The target was the protein component of ribonuclease P from Pseudomonadota, part of the enzyme that trims the 5′ ends of precursor tRNAs. The site was a face of its β-sheet and the adjoining loops, with exposed hydrophobic side chains bordered by mostly basic ones.

Target sequence: MVISKKIYHSSYSSIFFDDDSPDLKLKIVVKKKDYSLAVQRNKIKRWIREIFNKNLLNNGYVVVVRSGFLETGFKNISSDFQTALDNFVKGR

Starting binder, a 68-residue minibinder: GYTKEERKIIEKALRILKERSKSGKGAERYENQFDFLYDVFETADTKESIQMAMDFARNFLEKVRREQ

Backbone model:
């Protein structure tokens, strides 16, 4: 894994891209201490997968999730991520 | 968590990445790599996520060693 880009950064999440590992599936890093319930972590992963699947994106991305993610809400996160992903894909 | 030796490896990688991100060729890429390793290191508390941080740090330090 050789990270080439930081696509997105906010208080609640970051998105990185590794263009040297085309086989790298989307990875989602969630701290169990921040989200101790499996249902919380599964919800986070489902929201992120939905955003990336909608954009036909899967490989090379790593999403780091911090506290405040669920509280921000799907609609706001989807908008924030969409803007960042659009800019990154266009600039490639 | 991380073992004492694993923390030393991560901290060494972060120190070198920070130094390289300050100026010179590729500084922006090293800054992105620093941000990634820092974020994953601070977040990782599962075997899988700790392994991700360790693999990244070890691979980076091996590249540094080969440059010398």
């Amino acid at each position: 894994m050789v990270i080439s880009k930081k696509i997105y950064h906010s208080s609640y999440s970051s998105i990185f891209f590794d263009d040297d590992s085309p086989d790298l599936k989307l990875k989602i890093v969630v701290k169990k201490k921040d989200y101790s319930l499996a249902v919380q972590r599964n919800k986070i992963k489902r929201w992120i997968r939905e955003i990336f699947n909608k954009n036909l994106l899967n490989n090379g991305y790593v999403v780091v999730v911090r506290s405040g993610f669920l509280e921000t809400g799907f609609k706001n996160i989807s908008s924030d991520f969409q803007t960042a992903l659009d800019n990154f894909v266009k600039g490639r | 968590g991380y073992t004492k030796e694993e923390r030393k490896i991560i901290e060494k990688a972060l120190r070198i990445l920070k130094e390289r991100s300050k100026s010179g060729k590729g500084a922006e890429r090293y800054e992105n790599q620093f941000d990634f390793l820092y974020d994953v290191f601070e977040t990782a508390d599962t075997k899988e996520s700790i392994q991700m941080a360790m693999d990244f740090a070890r691979n980076f330090l091996e590249k540094v060693r080969r440059e010398q």

The binder laid its second helix across the sheet, with the following loop beside the target's K31 to K33 and its third helix over the target's M1, I3 and V29. All structures and outcomes here were computed, and none was tested by experiment. Each trial altered the best design so far, which I call the template.

The first trial was F36H+D45Y. The binder's F36 had sat among the target's M1, I3, F16 and V62, while its D45 lay against the target's K31 and K32 and hydrogen-bonded to the backbone of K32 and K33. With both swaps in place, predicted binding was far worse. The variant had no reliable placement on the target. Putting a polar ring in a greasy patch and removing an acid from beside lysines could each have been responsible.

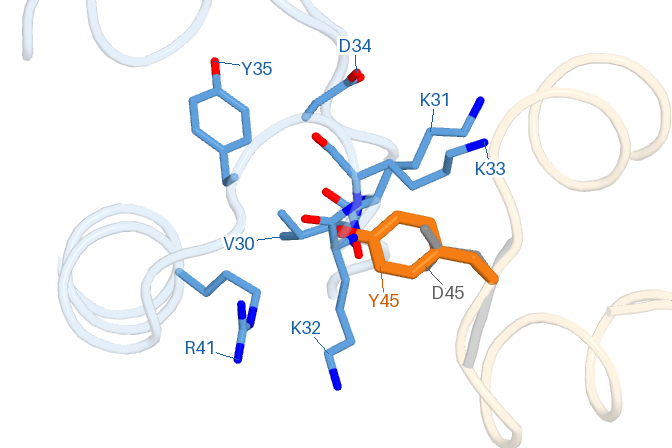
D45Y laid onto the earlier design's pose near the target's K31, K32 and K33, with the old side chain gray, the new one orange and target residues blue. Only one of the repeated predictions is pictured each time, with dashes for its possible hydrogen bonds; a bond that most other predictions lack is treated as absent in the text.

Next came N32M, in the second helix. The asparagine had hydrogen-bonded to the backbone of the target's S4 and rested against K5. The swap seemed to hurt predicted binding. Methionine touched the target's S4, K5 and K6 but made no hydrogen bond, and the binder's R29 and D35 lost their packing on the target's S4 and F16, respectively. This stretch of backbone probably preferred a polar partner.

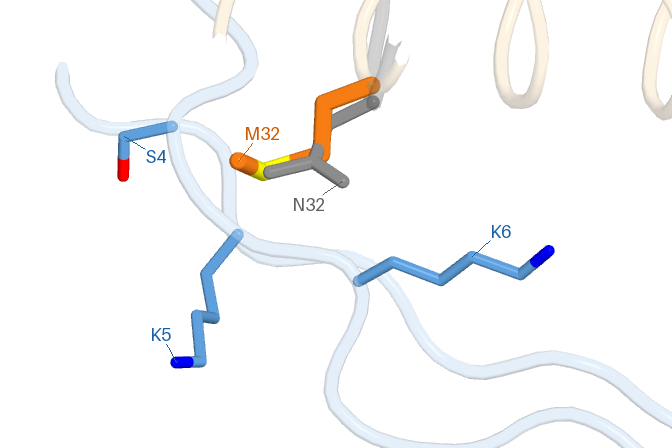
N32M beside the target's S4, K5 and K6.

N32H replaced the same asparagine, with its contacts to the target's S4 and K5. Introduced into the template, it produced a gain in computed binding. Histidine covered the same residues as methionine had, but also hydrogen-bonded to the backbone of the target's K6. Combining broader packing with a polar bond was the likely advantage, and this variant became the template.

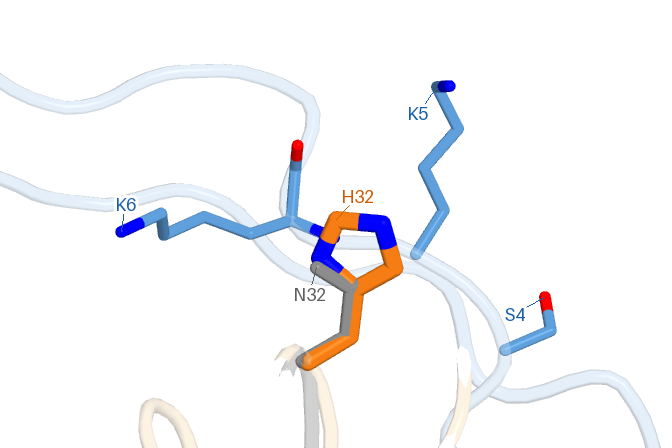
N32H with the target's S4, K5 and K6.

K8R changed a lysine in the binder's first helix that had no persistent contact with the target. The variant was predicted to bind about as well as the template. Arginine kept the charge and also stayed clear of the interface, so the swap had little to act on and was not kept.

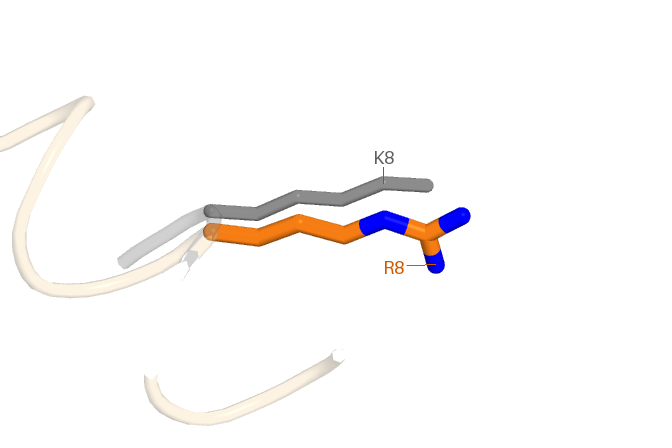
K8R, with no target residue close enough to be drawn.

F36V+T46S altered the phenylalanine in the target's hydrophobic patch and a loop threonine that leaned on the target's K32. The pair greatly destabilized the modelled complex, and no trustworthy pose emerged. I suspected that valine was too short to fill the ring's place, although the serine could have contributed.

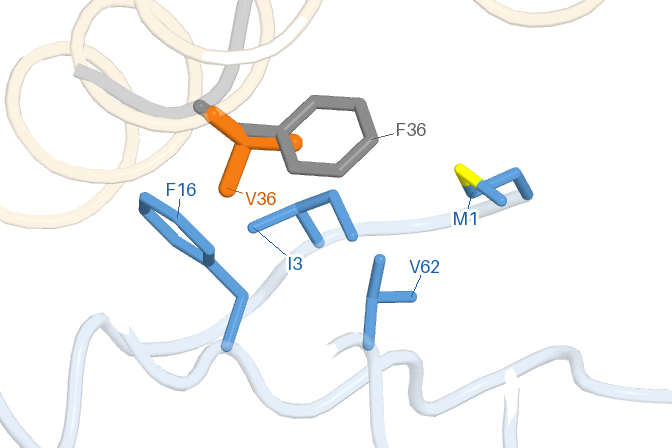
F36V laid onto the earlier design's pose among the target's M1, I3, F16 and V62.

E42N followed, at a binder residue whose backbone hydrogen-bonded to the target's K31. Relative to the template, predicted binding was about the same. Asparagine retained the bond, as one would expect of a main-chain contact, and the template kept its glutamate.

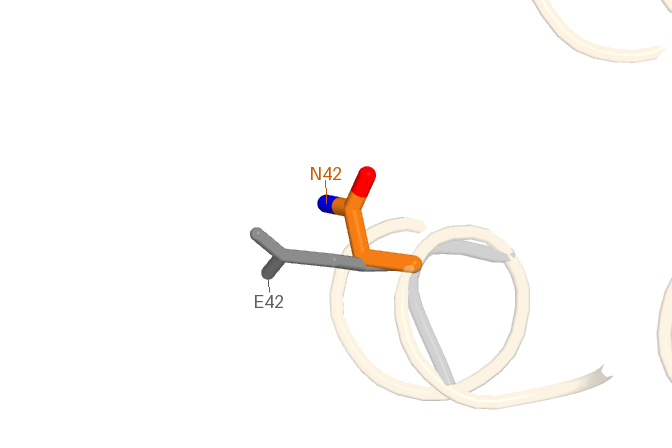
E42N, with no target residue near enough to appear.

In T43R+T46W, the binder's T43 had been nestled against the target's V29, K31 and V64, and its T46 against K32. The resulting binder was expected to bind far worse. Tryptophan still touched the target's K32, but arginine left both valines and lay against the target's K31 and R66, close to the latter's positive charge. The binder's H32 and E42 also lost contacts, while its R29 gained a salt bridge to the target's D20. Repulsion and lost packing were plausible causes, though tryptophan's share was unknown.

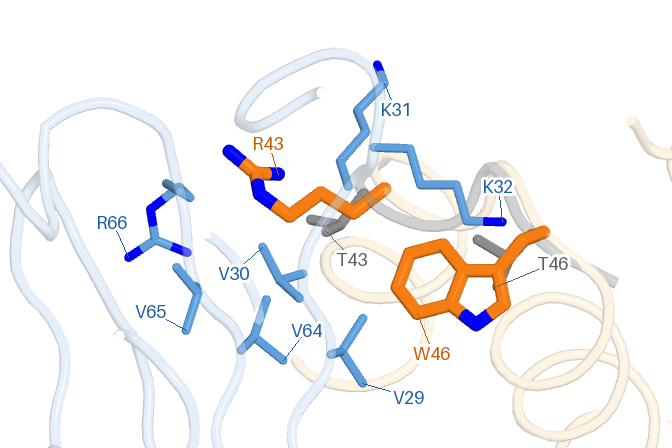
T43R+T46W near the target's V29, K31, K32, V64 and R66.

F36I changed only the ring that lay among the target's M1, I3, F16 and V62. It appeared to hurt computed binding badly, leaving no dependable docking position. Since isoleucine is also hydrophobic, the patch probably needed the reach and flat shape of phenylalanine as well as its greasiness.

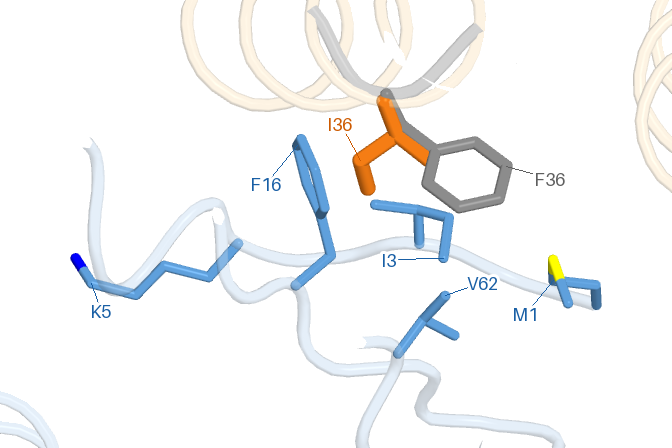
F36I laid onto the earlier design's pose near the target's M1, I3, F16 and V62.

D45E lengthened the binder's loop acid, which had bonded to the backbone of the target's K32 and K33. It produced a large loss in predicted binding. Glutamate kept the bond to K32 and contact with K31, but lost the bond to K33 and the packing on K32. Elsewhere, the binder's R29 lost its salt bridge to the target's D19, and its H32 and T46 lost packing. With the charge unchanged, the likely explanation was that aspartate's length suited the backbone at this end of a target helix.

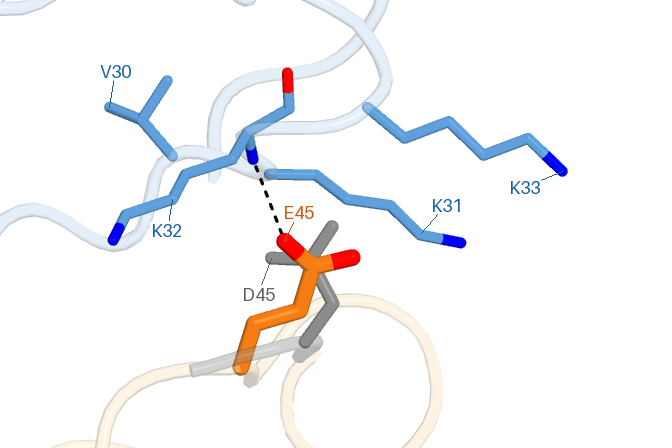
D45E beside the target's K31, K32 and K33.

S49V, in the third helix, replaced a serine that only grazed the target's V29. Against the template, it was predicted to bind far worse. Valine did settle onto V29, but the binder's D45 lost its hold on the target's K31 and K33, and its H32 came off the target's S4. The extra bulk may have wedged the binder out of position.

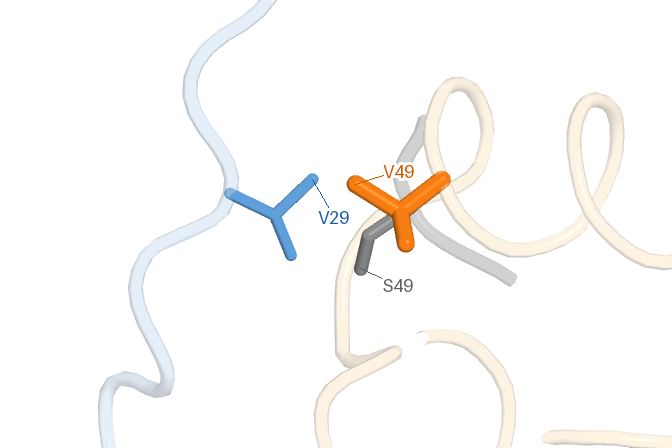
S49V next to the target's V29.

R29Y+D39Q changed two charged residues in the second helix. R29 had touched the target's S4 and paired with D19, while D39 had paired with the target's R66, hydrogen-bonded to S14 and rested on F16 and V64. The modelled complex was much less stable. Tyrosine touched only the target's V2, and glutamine hydrogen-bonded to S14 and R66 and stayed on F16. Both salt bridges were gone, and either loss might have mattered.

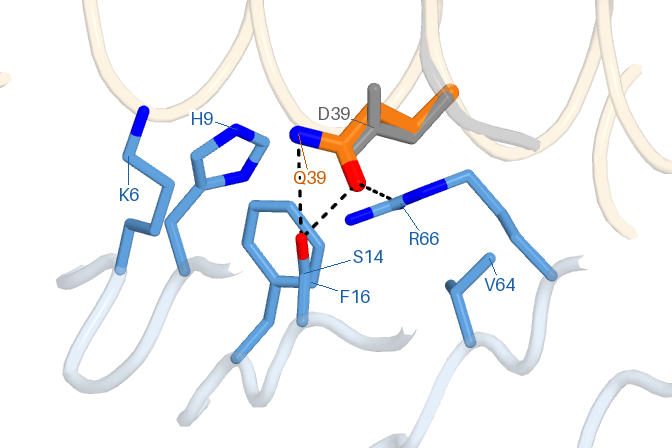
D39Q with the target's S14, F16, V64 and R66.

D39V+T46Y replaced that same aspartate, the partner of the target's S14 and R66, along with the threonine beside the target's K32. This variant would probably bind far worse, according to the prediction. Valine kept the packing on F16 and V64 but could make neither polar interaction, and tyrosine stayed on K32. The missing acid was the more obvious suspect, though the swaps were not separated.

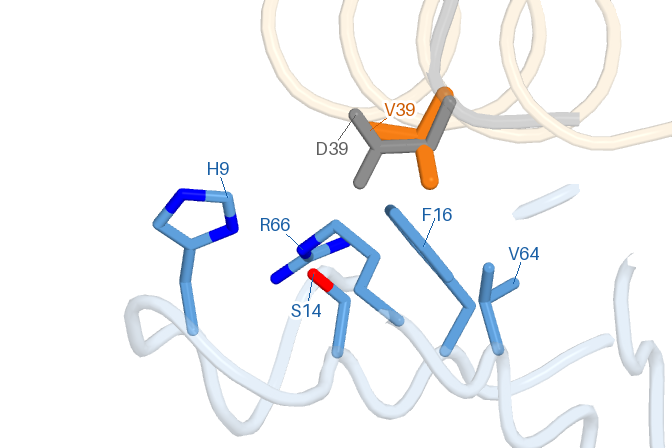
D39V among the target's S14, F16, V64 and R66.

D39H then changed the aspartate alone, at its place between the target's S14, F16, V64 and R66. With histidine there, the binder was expected to bind worse. The ring touched the target's H9 and made none of the original contacts. All three replacements at this position had lost the salt bridge to R66, suggesting that the negative charge mattered.

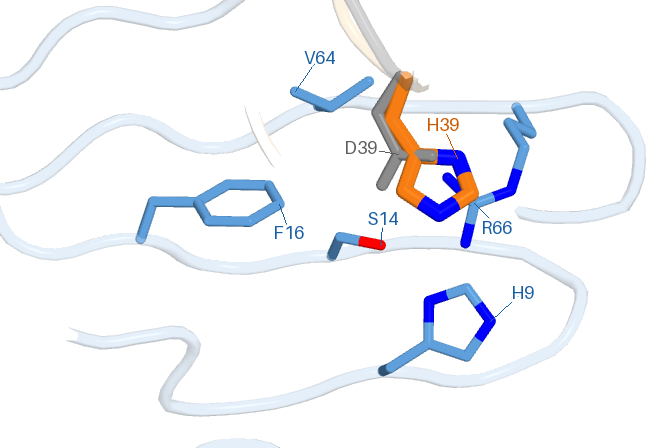
D39H near the target's H9, S14, F16 and R66.

T43V exchanged a hydroxyl for a methyl on the threonine that lay against the target's V29, K31 and V64. It seemed to help binding in the model. Valine stayed on the target's two valines, although its contact with K31 and the backbone bond from the binder's E42 disappeared. A nonpolar side chain of the same shape probably suited those neighbours better, and T43V joined N32H in the template.

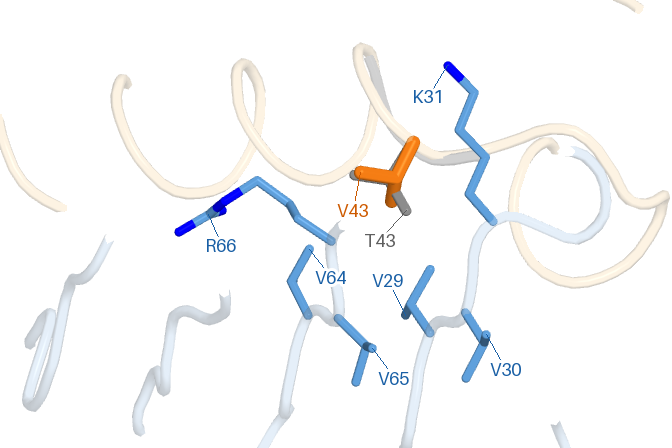
T43V with the target's V29, K31 and V64.

F36L+V43Q changed the ring in the target's hydrophobic patch and the new valine on the target's V29 and V64. Together they produced a loss in computed binding. Leucine reached only F16, and glutamine only V64. The binder seemed to shift, as its V40, D55 and F56 found the target's V29, P22 and S21, respectively, while its R29, H32 and Q33 lost contacts. Poorer hydrophobic packing at either position could have explained the result.

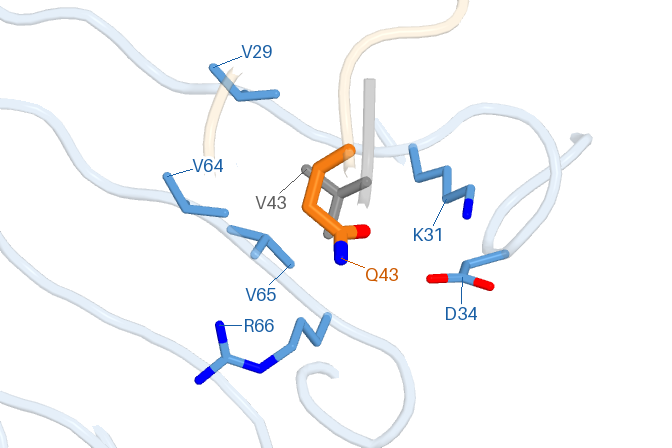
V43Q near the target's V29, K31 and V64.

Q33M+F36L combined that same ring replacement with a swap of the glutamine that rested on the target's I3 and hydrogen-bonded to its backbone. Predicted binding was far worse than the template's. Methionine merely brushed the target's S4, and leucine again reached only F16. The binder's R29 lost its salt bridge to the target's D19, and its K63 formed one with the target's D20. Both swaps had given up I3, which probably loosened that edge of the interface.

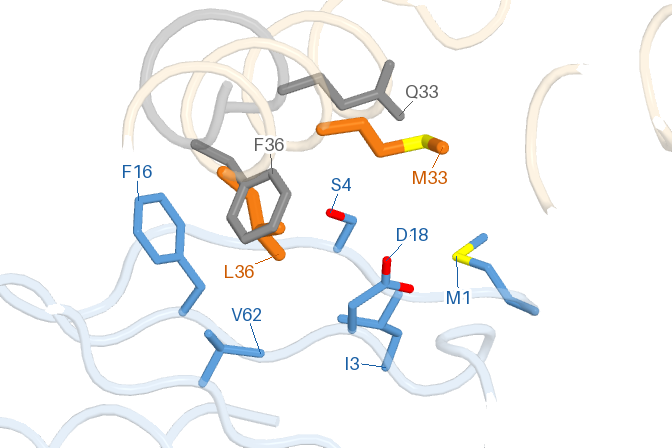
Q33M+F36L near the target's M1, I3, S4, F16 and V62.

Y2F+E31K changed a residue near the binder's N-terminus and another in its second helix, neither in lasting contact with the target. The pair stabilized the modelled complex and was kept. Neither new residue held a steady contact, but the binder's D39 gained a salt bridge to the target's K6, while its H32 lost packing on that lysine. The contacts did not explain how this arose or which swap was responsible.

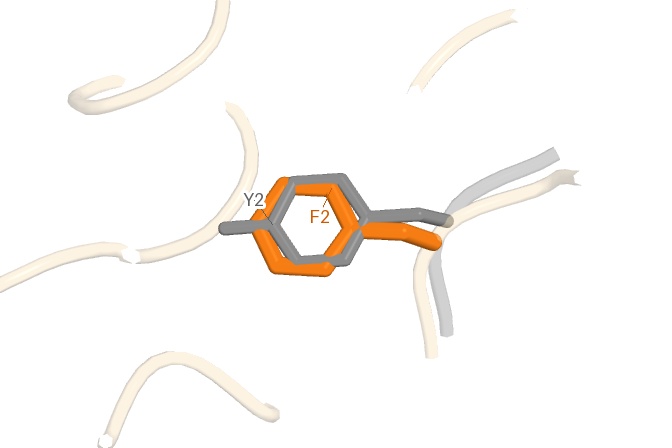
Y2F, with no target residue within drawing distance.

The best design overall therefore carried Y2F+E31K+N32H+T43V. It had a confidently modelled interface and was predicted to bind far better than the starting binder.

Final binder: GFTKEERKIIEKALRILKERSKSGKGAERYKHQFDFLYDVFEVADTKESIQMAMDFARNFLEKVRREQ

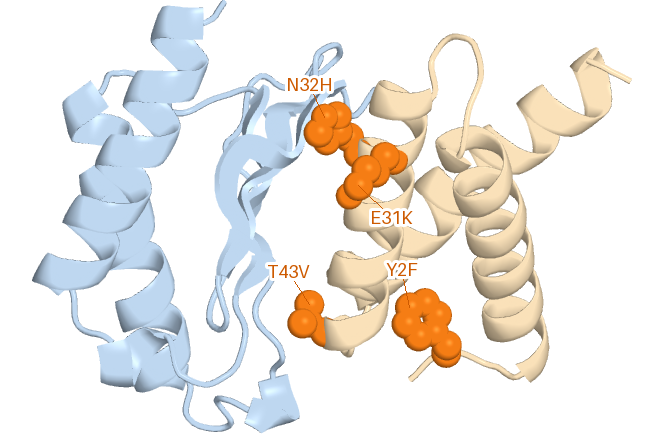
The whole final complex, with the target pale blue, the binder pale orange and the side chains that differ from the start as orange spheres.

Taken together, the predictions favored a binder with phenylalanine at position 36, filling the target's M1, I3, F16 and V62 patch, and a compact nonpolar valine at 43, against the target's V29 and V64. They favored aspartate at 39, paired with the target's K6 and R66, and at 45, where its short side chain fitted the backbone of the target's K32 and K33. Position 32 did best with histidine, which could both pack and hydrogen-bond along the target's S4 to K6, and position 49 did better with serine than with valine. The binder's R29, Q33 and T46 were changed only in pairs, and its D35, M52 and F56 never, so their value was inferred from contacts alone. The models argued against smaller side chains at 36, losing the acid at 39, lengthening the one at 45, long polar or basic residues at 43, and added bulk that gained a local contact at the expense of established ones.